User: The target is the DNA mismatch repair protein MutT from Bacteroidota: MEMRKILPAVAALIQSDDGNVLLQRRKDSNRWGLIGGHVEFGETVEEAMLREVFEETGCRSEVLRCIGVYSSPKSQQYEREDGIVQYVTLYFEVSLLNEPDLLFTCNETCELKFFEVTKLPDEMLKMDPNWIKDALNKEGTFFIR

The starting design is a 63-residue minibinder: MRSLEELERPIESGEKFRERRPYGRKLRELLQEYRAAESPEERERRLARLRAYFDYAEEAHRR

Predicted structure:
Amino acid sequence: MEMRKILPAVAALIQSDDGNVLLQRRKDSNRWGLIGGHVEFGETVEEAMLREVFEETGCRSEVLRCIGVYSSPKSQQYEREDGIVQYVTLYFEVSLLNEPDLLFTCNETCELKFFEVTKLPDEMLKMDPNWIKDALNKEGTFFIR
Amino acid sequence: MRSLEELERPIESGEKFRERRPYGRKLRELLQEYRAAESPEERERRLARLRAYFDYAEEAHRR
């Protein structure tokens, strides 16, 4: 019997001073995406966000705002060996408190790189199509998608 | 700076991070990756990552 689960997740928009966005390449898929992961039992969504950022960048960080929640089955479903997971993803704007050491995080399981928003890599994980537009909104709107 | 033994003992026992399970799980993963390193350069990087995460986990746990 194929398992179907709905799980909470977090994703971080991290931008350089020039407005470039930090993406990670995951070894298991070889695709680029936002830093993020599961909310685990025993933590709040903010704690999960900060933990995931530290795990992948080695940087302490702070949440500036919640940009919105992404829950569309078209963009948030992922197939796994044992079934299908659909994420409810809280999407945060995050500021690093120190410069990331890209070599510190470069092992055989992931890679970190800043990309211009107009020159994103071709090999992206499935993403809500509005993720850049929502990030660039400066009016403080909370997007429900 | 913690010695390797000072890192390994609490990670393997699981007692120190029992209440915050993602930290203990990740620490065990990082320790396994450190032990599996195939070059001195990679082993050093993995140890540095393990130490940094251990310190982060301790700070998060105290809250």

Where do they meet?

Advisor: The binder's second and third helices cover a helical patch of the target bearing Arg51, Phe54 and Glu55, plus nearby loops. Binder Tyr53 and Tyr56 lie on that patch, flanked by salt bridges to target Glu40 and Arg60. All structures and outcomes here are predictions, with no measurements behind them.

User: In the binder, Lys26 rests on target Glu55, Ala48 grazes target Phe104, and Glu59 pairs with target Arg60. Is a variant with arginine, valine and alanine in their respective places worse at binding than the start?

Advisor: Yes, it is predicted to be worse. No reliable pose emerges, so the missing salt bridge is only a possible cause.

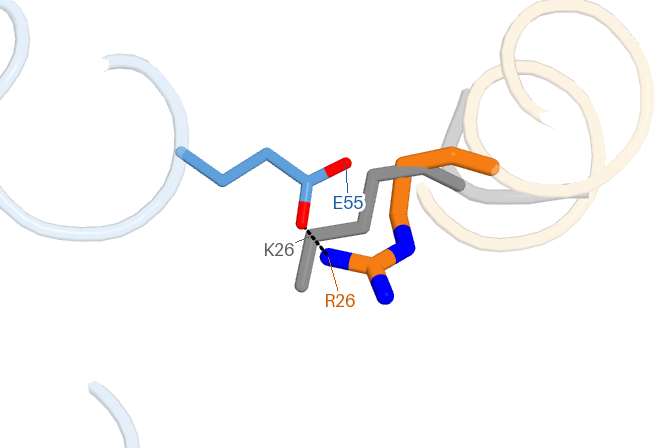
Arginine in place of Lys26 near target Glu55, with the old side chain gray, the new orange and the target blue. The close-ups each come from a single predicted structure, whose polar contacts are dashed; only those that persist from model to model count as bonds in the text.

User: Arg49 hydrogen-bonds to target Glu55's backbone and leans on target Phe104, while Asp55 skims target Arg60. Do asparagine in place of Arg49, alanine in place of Asp55 and tyrosine in place of Glu59 weaken or strengthen the grip?

Advisor: They weaken the predicted grip. Asn49 makes no lasting contact, and Tyr59 touches target Arg60 without pairing charges. Lost reach and charge may both matter.

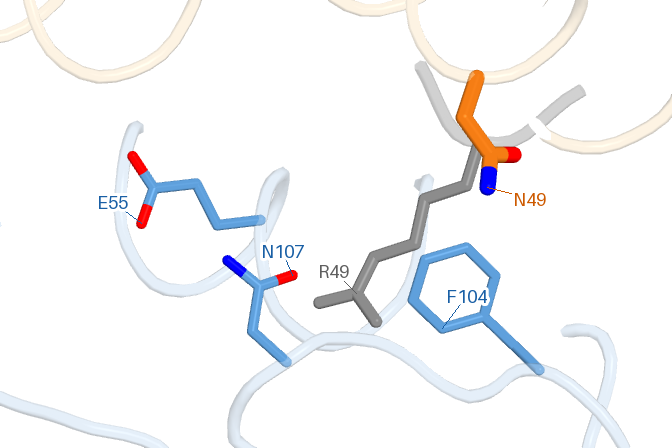
Asparagine in place of Arg49, near target Glu55 and Phe104.

User: Glu33, in the second helix, just brushes target Asn107. Where does tryptophan in its place stand relative to the start?

Advisor: Ahead in predicted binding, so it is kept. Trp33 settles on target Cys106, and Arg49 gains a hydrogen bond to target Phe54's backbone. The broad ring probably covers this loop better than glutamate.

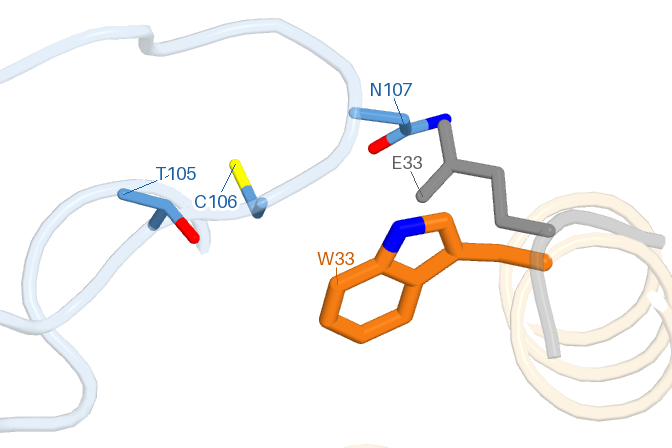
Tryptophan in place of Glu33, near target Cys106 and Asn107.

User: One turn away, Glu29 sits near the like charge of target Glu108. Would tyrosine in its place outcompete the best design so far?

Advisor: No, it would be expected to lose. Tyr29 meets target Asn107, but both contacts gained in the previous step disappear, perhaps outweighing any relief from repulsion.

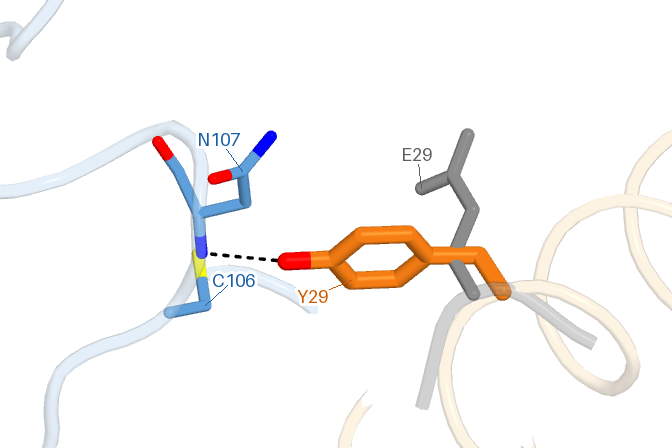
Tyrosine in place of Glu29, near target Cys106 and Asn107.

User: Tyr53, in the third helix, lies against target Phe54 and Glu55, hydrogen-bonding to the latter. Is asparagine in its place worse?

Advisor: Yes, computed binding is worse. Asn53 still touches target Phe54 but loses target Glu55, and Arg49 and Tyr56 each lose a bond to the target's backbone. Lys26 gains a salt bridge to target Glu108, which apparently cannot make up for the missing ring and hydroxyl.

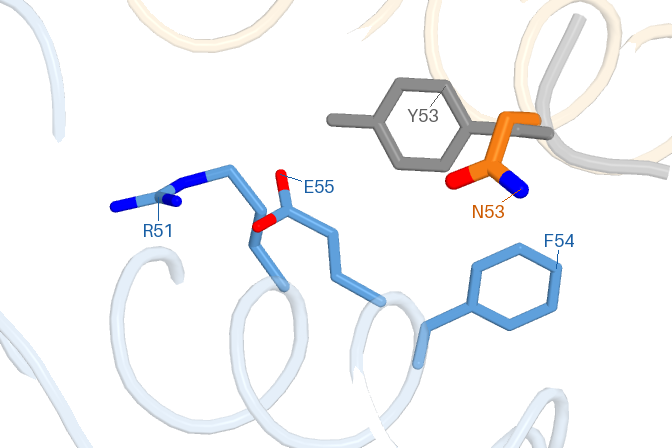
Asparagine in place of Tyr53, near target Phe54 and Glu55.

User: Arg49, Tyr53 and Glu59 together hold target Phe54, Glu55, Arg60 and Phe104. Do tyrosine, leucine and alanine in their respective places loosen or tighten that hold?

Advisor: They greatly loosen the predicted hold, leaving no dependable pose. Changing three anchors together likely deprives the third helix of too much support.

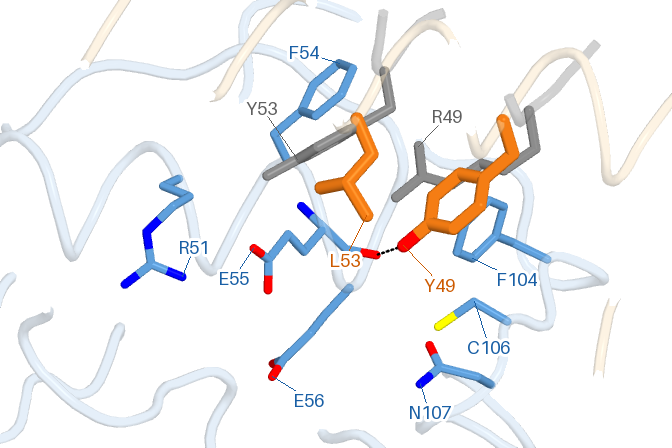
Tyrosine and leucine in place of Arg49 and Tyr53, near target Phe54, Glu55 and Phe104.

User: Ala52 lightly touches target Phe54. Where does glycine in its place stand, alongside tyrosine in place of Arg49 and glutamate in place of Tyr53?

Advisor: Far behind in predicted binding. The pose is uncertain, but Glu53 might repel target Glu55, and glycine can destabilize helices.

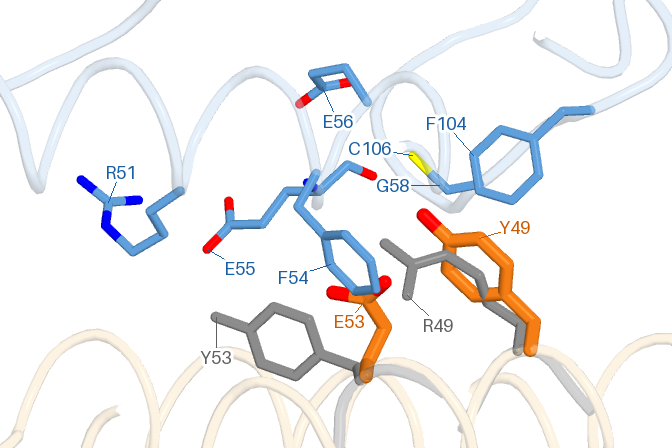
Tyrosine and glutamate in place of Arg49 and Tyr53, overlaid on the earlier pose near target Phe54 and Glu55.

User: Tyr56 contacts target Arg51, Phe54 and Arg60, and hydrogen-bonds to the backbone of target Leu50 and Arg51. Would phenylalanine in place of both Tyr56 and Glu29, with histidine in place of Lys26, outcompete the best design so far?

Advisor: Yes, the predictions suggest so, and all three carry forward. His26 stays on target Glu55, Phe29 covers target Cys106 and Asn107, and Phe56 retains tyrosine's packing. Trp33 also reaches target Phe104. Better loop coverage and less repulsion may help, though no substitution can be credited alone.

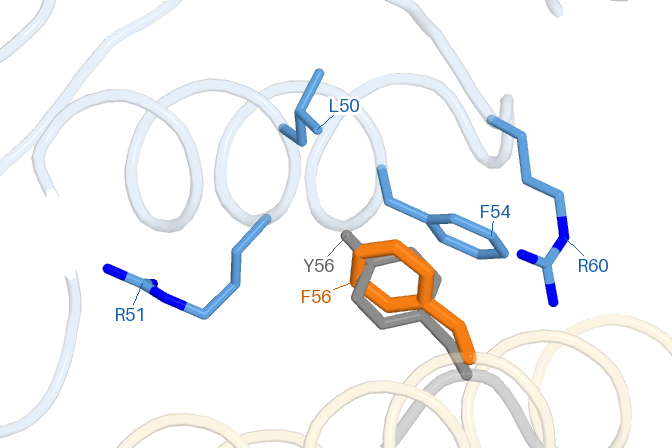
Phenylalanine in place of Tyr56, near target Arg51, Phe54 and Arg60.

User: Pro22 rests on target Glu40 and Arg51, Arg25 pairs with target Glu40, and Leu30 has no stable contact. Is binding worse with alanine, isoleucine and valine in their respective places?

Advisor: Yes, it is predicted to be far worse, with no trustworthy pose. Losing Arg25's salt bridge is one plausible cause.

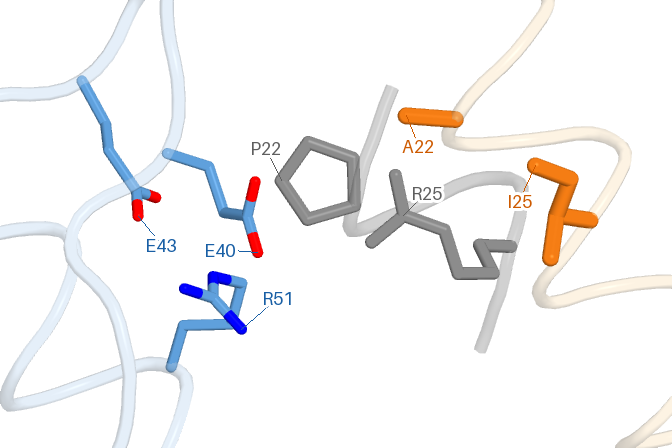
Alanine and isoleucine in place of Pro22 and Arg25, overlaid on the earlier pose near target Glu40 and Arg51.

User: His26 and Tyr53 touch target Glu55, and Arg45 pairs with target Asp101. Do lysine in place of His26, phenylalanine in place of Arg45 and glutamate in place of Tyr53 weaken or strengthen the grip?

Advisor: The modelled grip weakens sharply, and the pose is unresolved. Earlier designs accommodate Lys26, so suspicion falls on the other two substitutions.

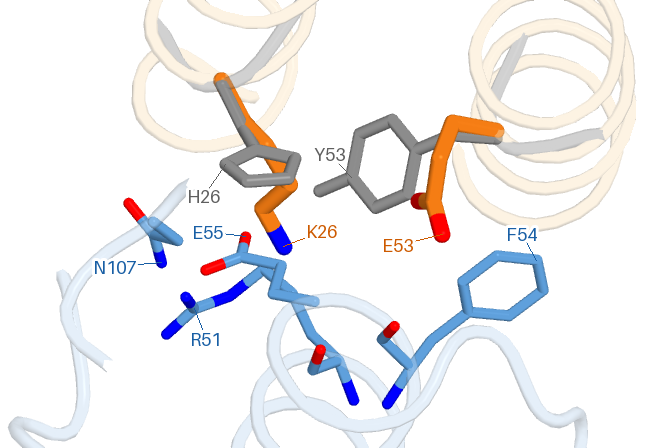
Lysine and glutamate in place of His26 and Tyr53, overlaid on the earlier pose near target Phe54 and Glu55.

User: Trp33 and Arg45 reach target Phe104 and Asp101, while Phe56 covers the helical patch. Where do glutamate, tryptophan and alanine in their respective places leave the design?

Advisor: Far behind in computed binding, without a convincing pose. Removing the rings at 33 and 56 probably strips packing from both helices.

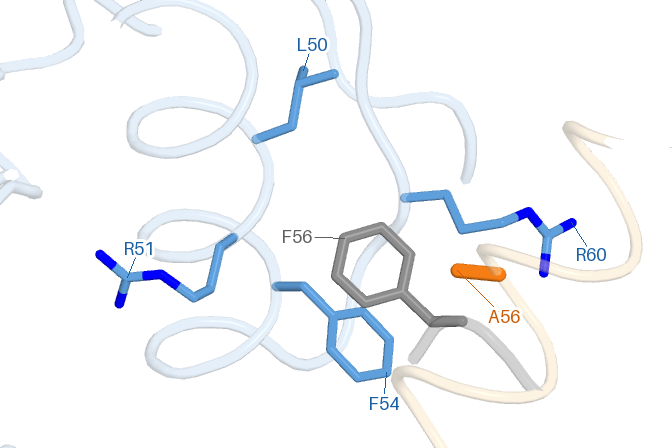
Alanine in place of Phe56, near target Arg51, Phe54 and Arg60.

User: Phe29 covers target Cys106 and Asn107, while Arg45 and Glu59 form salt bridges. Would leucine, valine and leucine in their respective places outcompete the best design so far?

Advisor: No, that variant is expected to lose. Leu29 keeps only target Cys106, both bridges vanish, and Phe56 leaves target Arg60. These aliphatic side chains seem poor replacements for a ring and two charges.

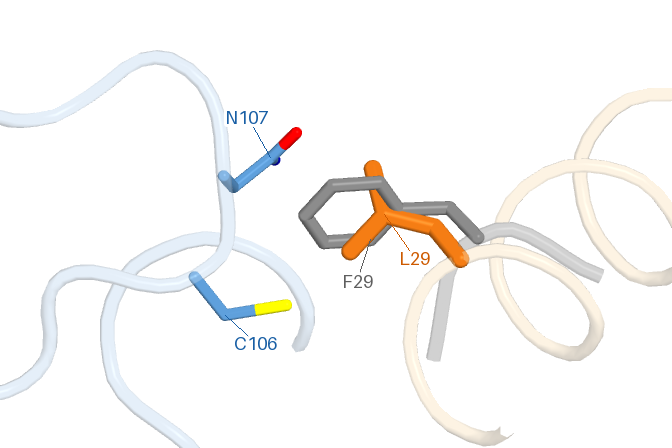
Leucine in place of Phe29, near target Cys106 and Asn107.

User: Take Phe29 on that loop again, uninvolved Leu30, and Glu59 beside target Arg60. Are arginine, threonine and tyrosine in their respective places worse?

Advisor: Yes, far worse in predicted binding. Arg29 merely grazes target Glu40, Thr30 and Tyr59 find no regular partner, and Trp33 leaves target Phe104. New contacts from Arg21 to target Gly42 and Glu47 suggest that the binder shifts.

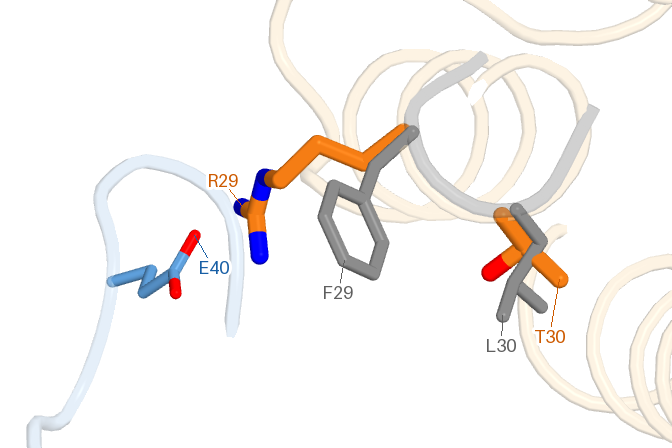
Arginine and threonine in place of Phe29 and Leu30 near target Glu40, with the old binder overlaid on the new pose.

User: Arg21 has no consistent contact, Pro22 meets target Glu40 and Arg51, and Asp55 skims target Arg60. Do proline, alanine and glutamate in their respective places weaken or strengthen the grip?

Advisor: They strengthen the predicted grip and are kept. Pro21 lies against target Phe41, Ala22 preserves the old contacts, and binder Glu55 still only skims target Arg60. Arg20 gains a hydrogen bond to target Gly42's backbone. Moving the proline may seat the second helix's start better, though that change is not isolated.

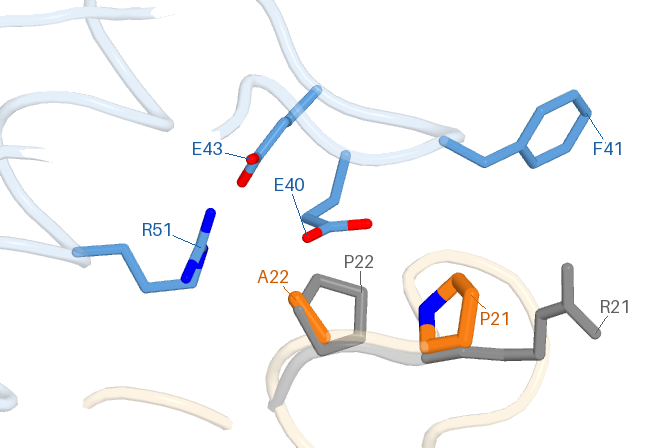
Proline and alanine in place of Arg21 and Pro22, near target Glu40, Phe41 and Arg51.

User: His26 now touches target Glu55 and Asn107, Trp33 target Phe104 and Cys106, and Phe56 the helical patch. Where does a variant with arginine, alanine and tyrosine in their respective places stand?

Advisor: Behind in modelled binding. Arg26 pairs with target Glu55, Glu56 and Glu108, and Tyr56 bonds to target Leu50's backbone. However, Ala33 loses contact and Phe29 leaves target Cys106, so lost packing probably outweighs the polar gains.

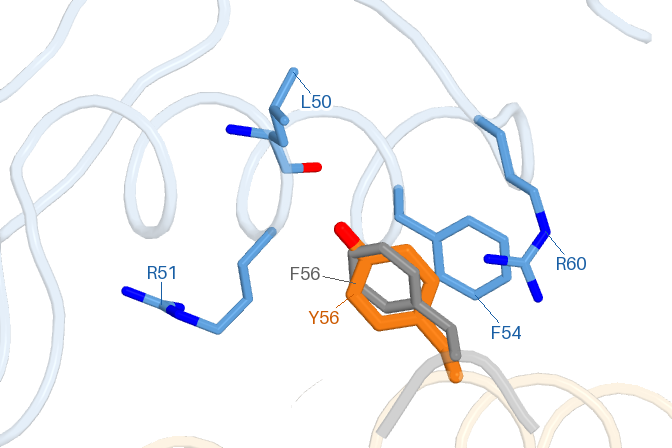
Tyrosine in place of Phe56, near target Leu50, Arg51 and Phe54.

User: His26 rests on target Glu55 and Asn107, while Leu30 and Ala52 brush target Cys106 and Phe54. Would phenylalanine, arginine and leucine in their respective places outcompete the best design so far?

Advisor: No, they are predicted to lose heavily. Crowding is conceivable, but without a credible pose, contacts cannot explain it.

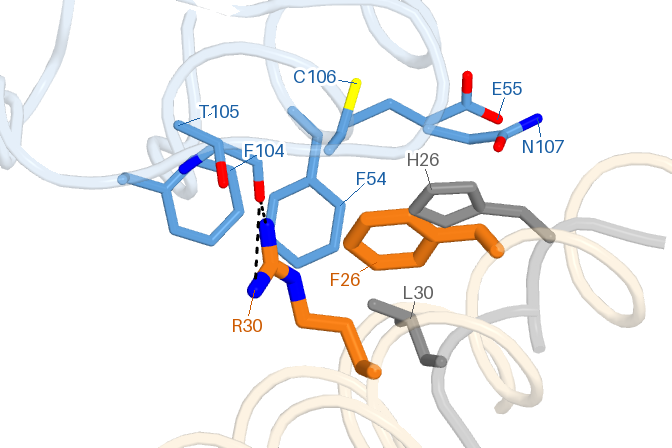
Phenylalanine and arginine in place of His26 and Leu30, near target Glu55, Cys106 and Asn107.

User: Which design is best overall?

Advisor: The one carrying Pro21, Ala22, His26, Phe29, Trp33, Glu55 and Phe56, predicted to bind far better than the start: MRSLEELERPIESGEKFRERPAYGRHLRFLLQWYRAAESPEERERRLARLRAYFEFAEEAHRR

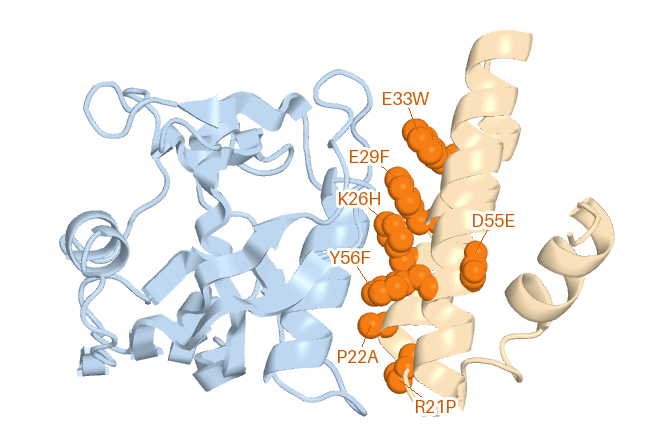
The final complex, with the target pale blue, the binder pale orange and changed side chains as orange spheres.

User: What does this target want from a binder?

Advisor: The predictions favor aromatic packing bordered by complementary charges. On the helical patch, they favor tyrosine at binder position 53, bonding to target Glu55, and a ring at 56. Against the target loop from Phe104 to Asn107, they favor tryptophan at 33, the only gain shown by a single substitution. His26, Phe29, Pro21 and Ala22 also make contacts, but their support comes from grouped changes. Around the edge, binder Arg20, Arg25 and Glu59 pair with target Glu47, Glu40 and Arg60 respectively.

The predictions argue against asparagine at 53 and against tyrosine alone at 29. Removing the rings at 33 or 56, or replacing Arg25, Arg45, Arg49 or Glu59, also looks risky, although those losses always involve several substitutions.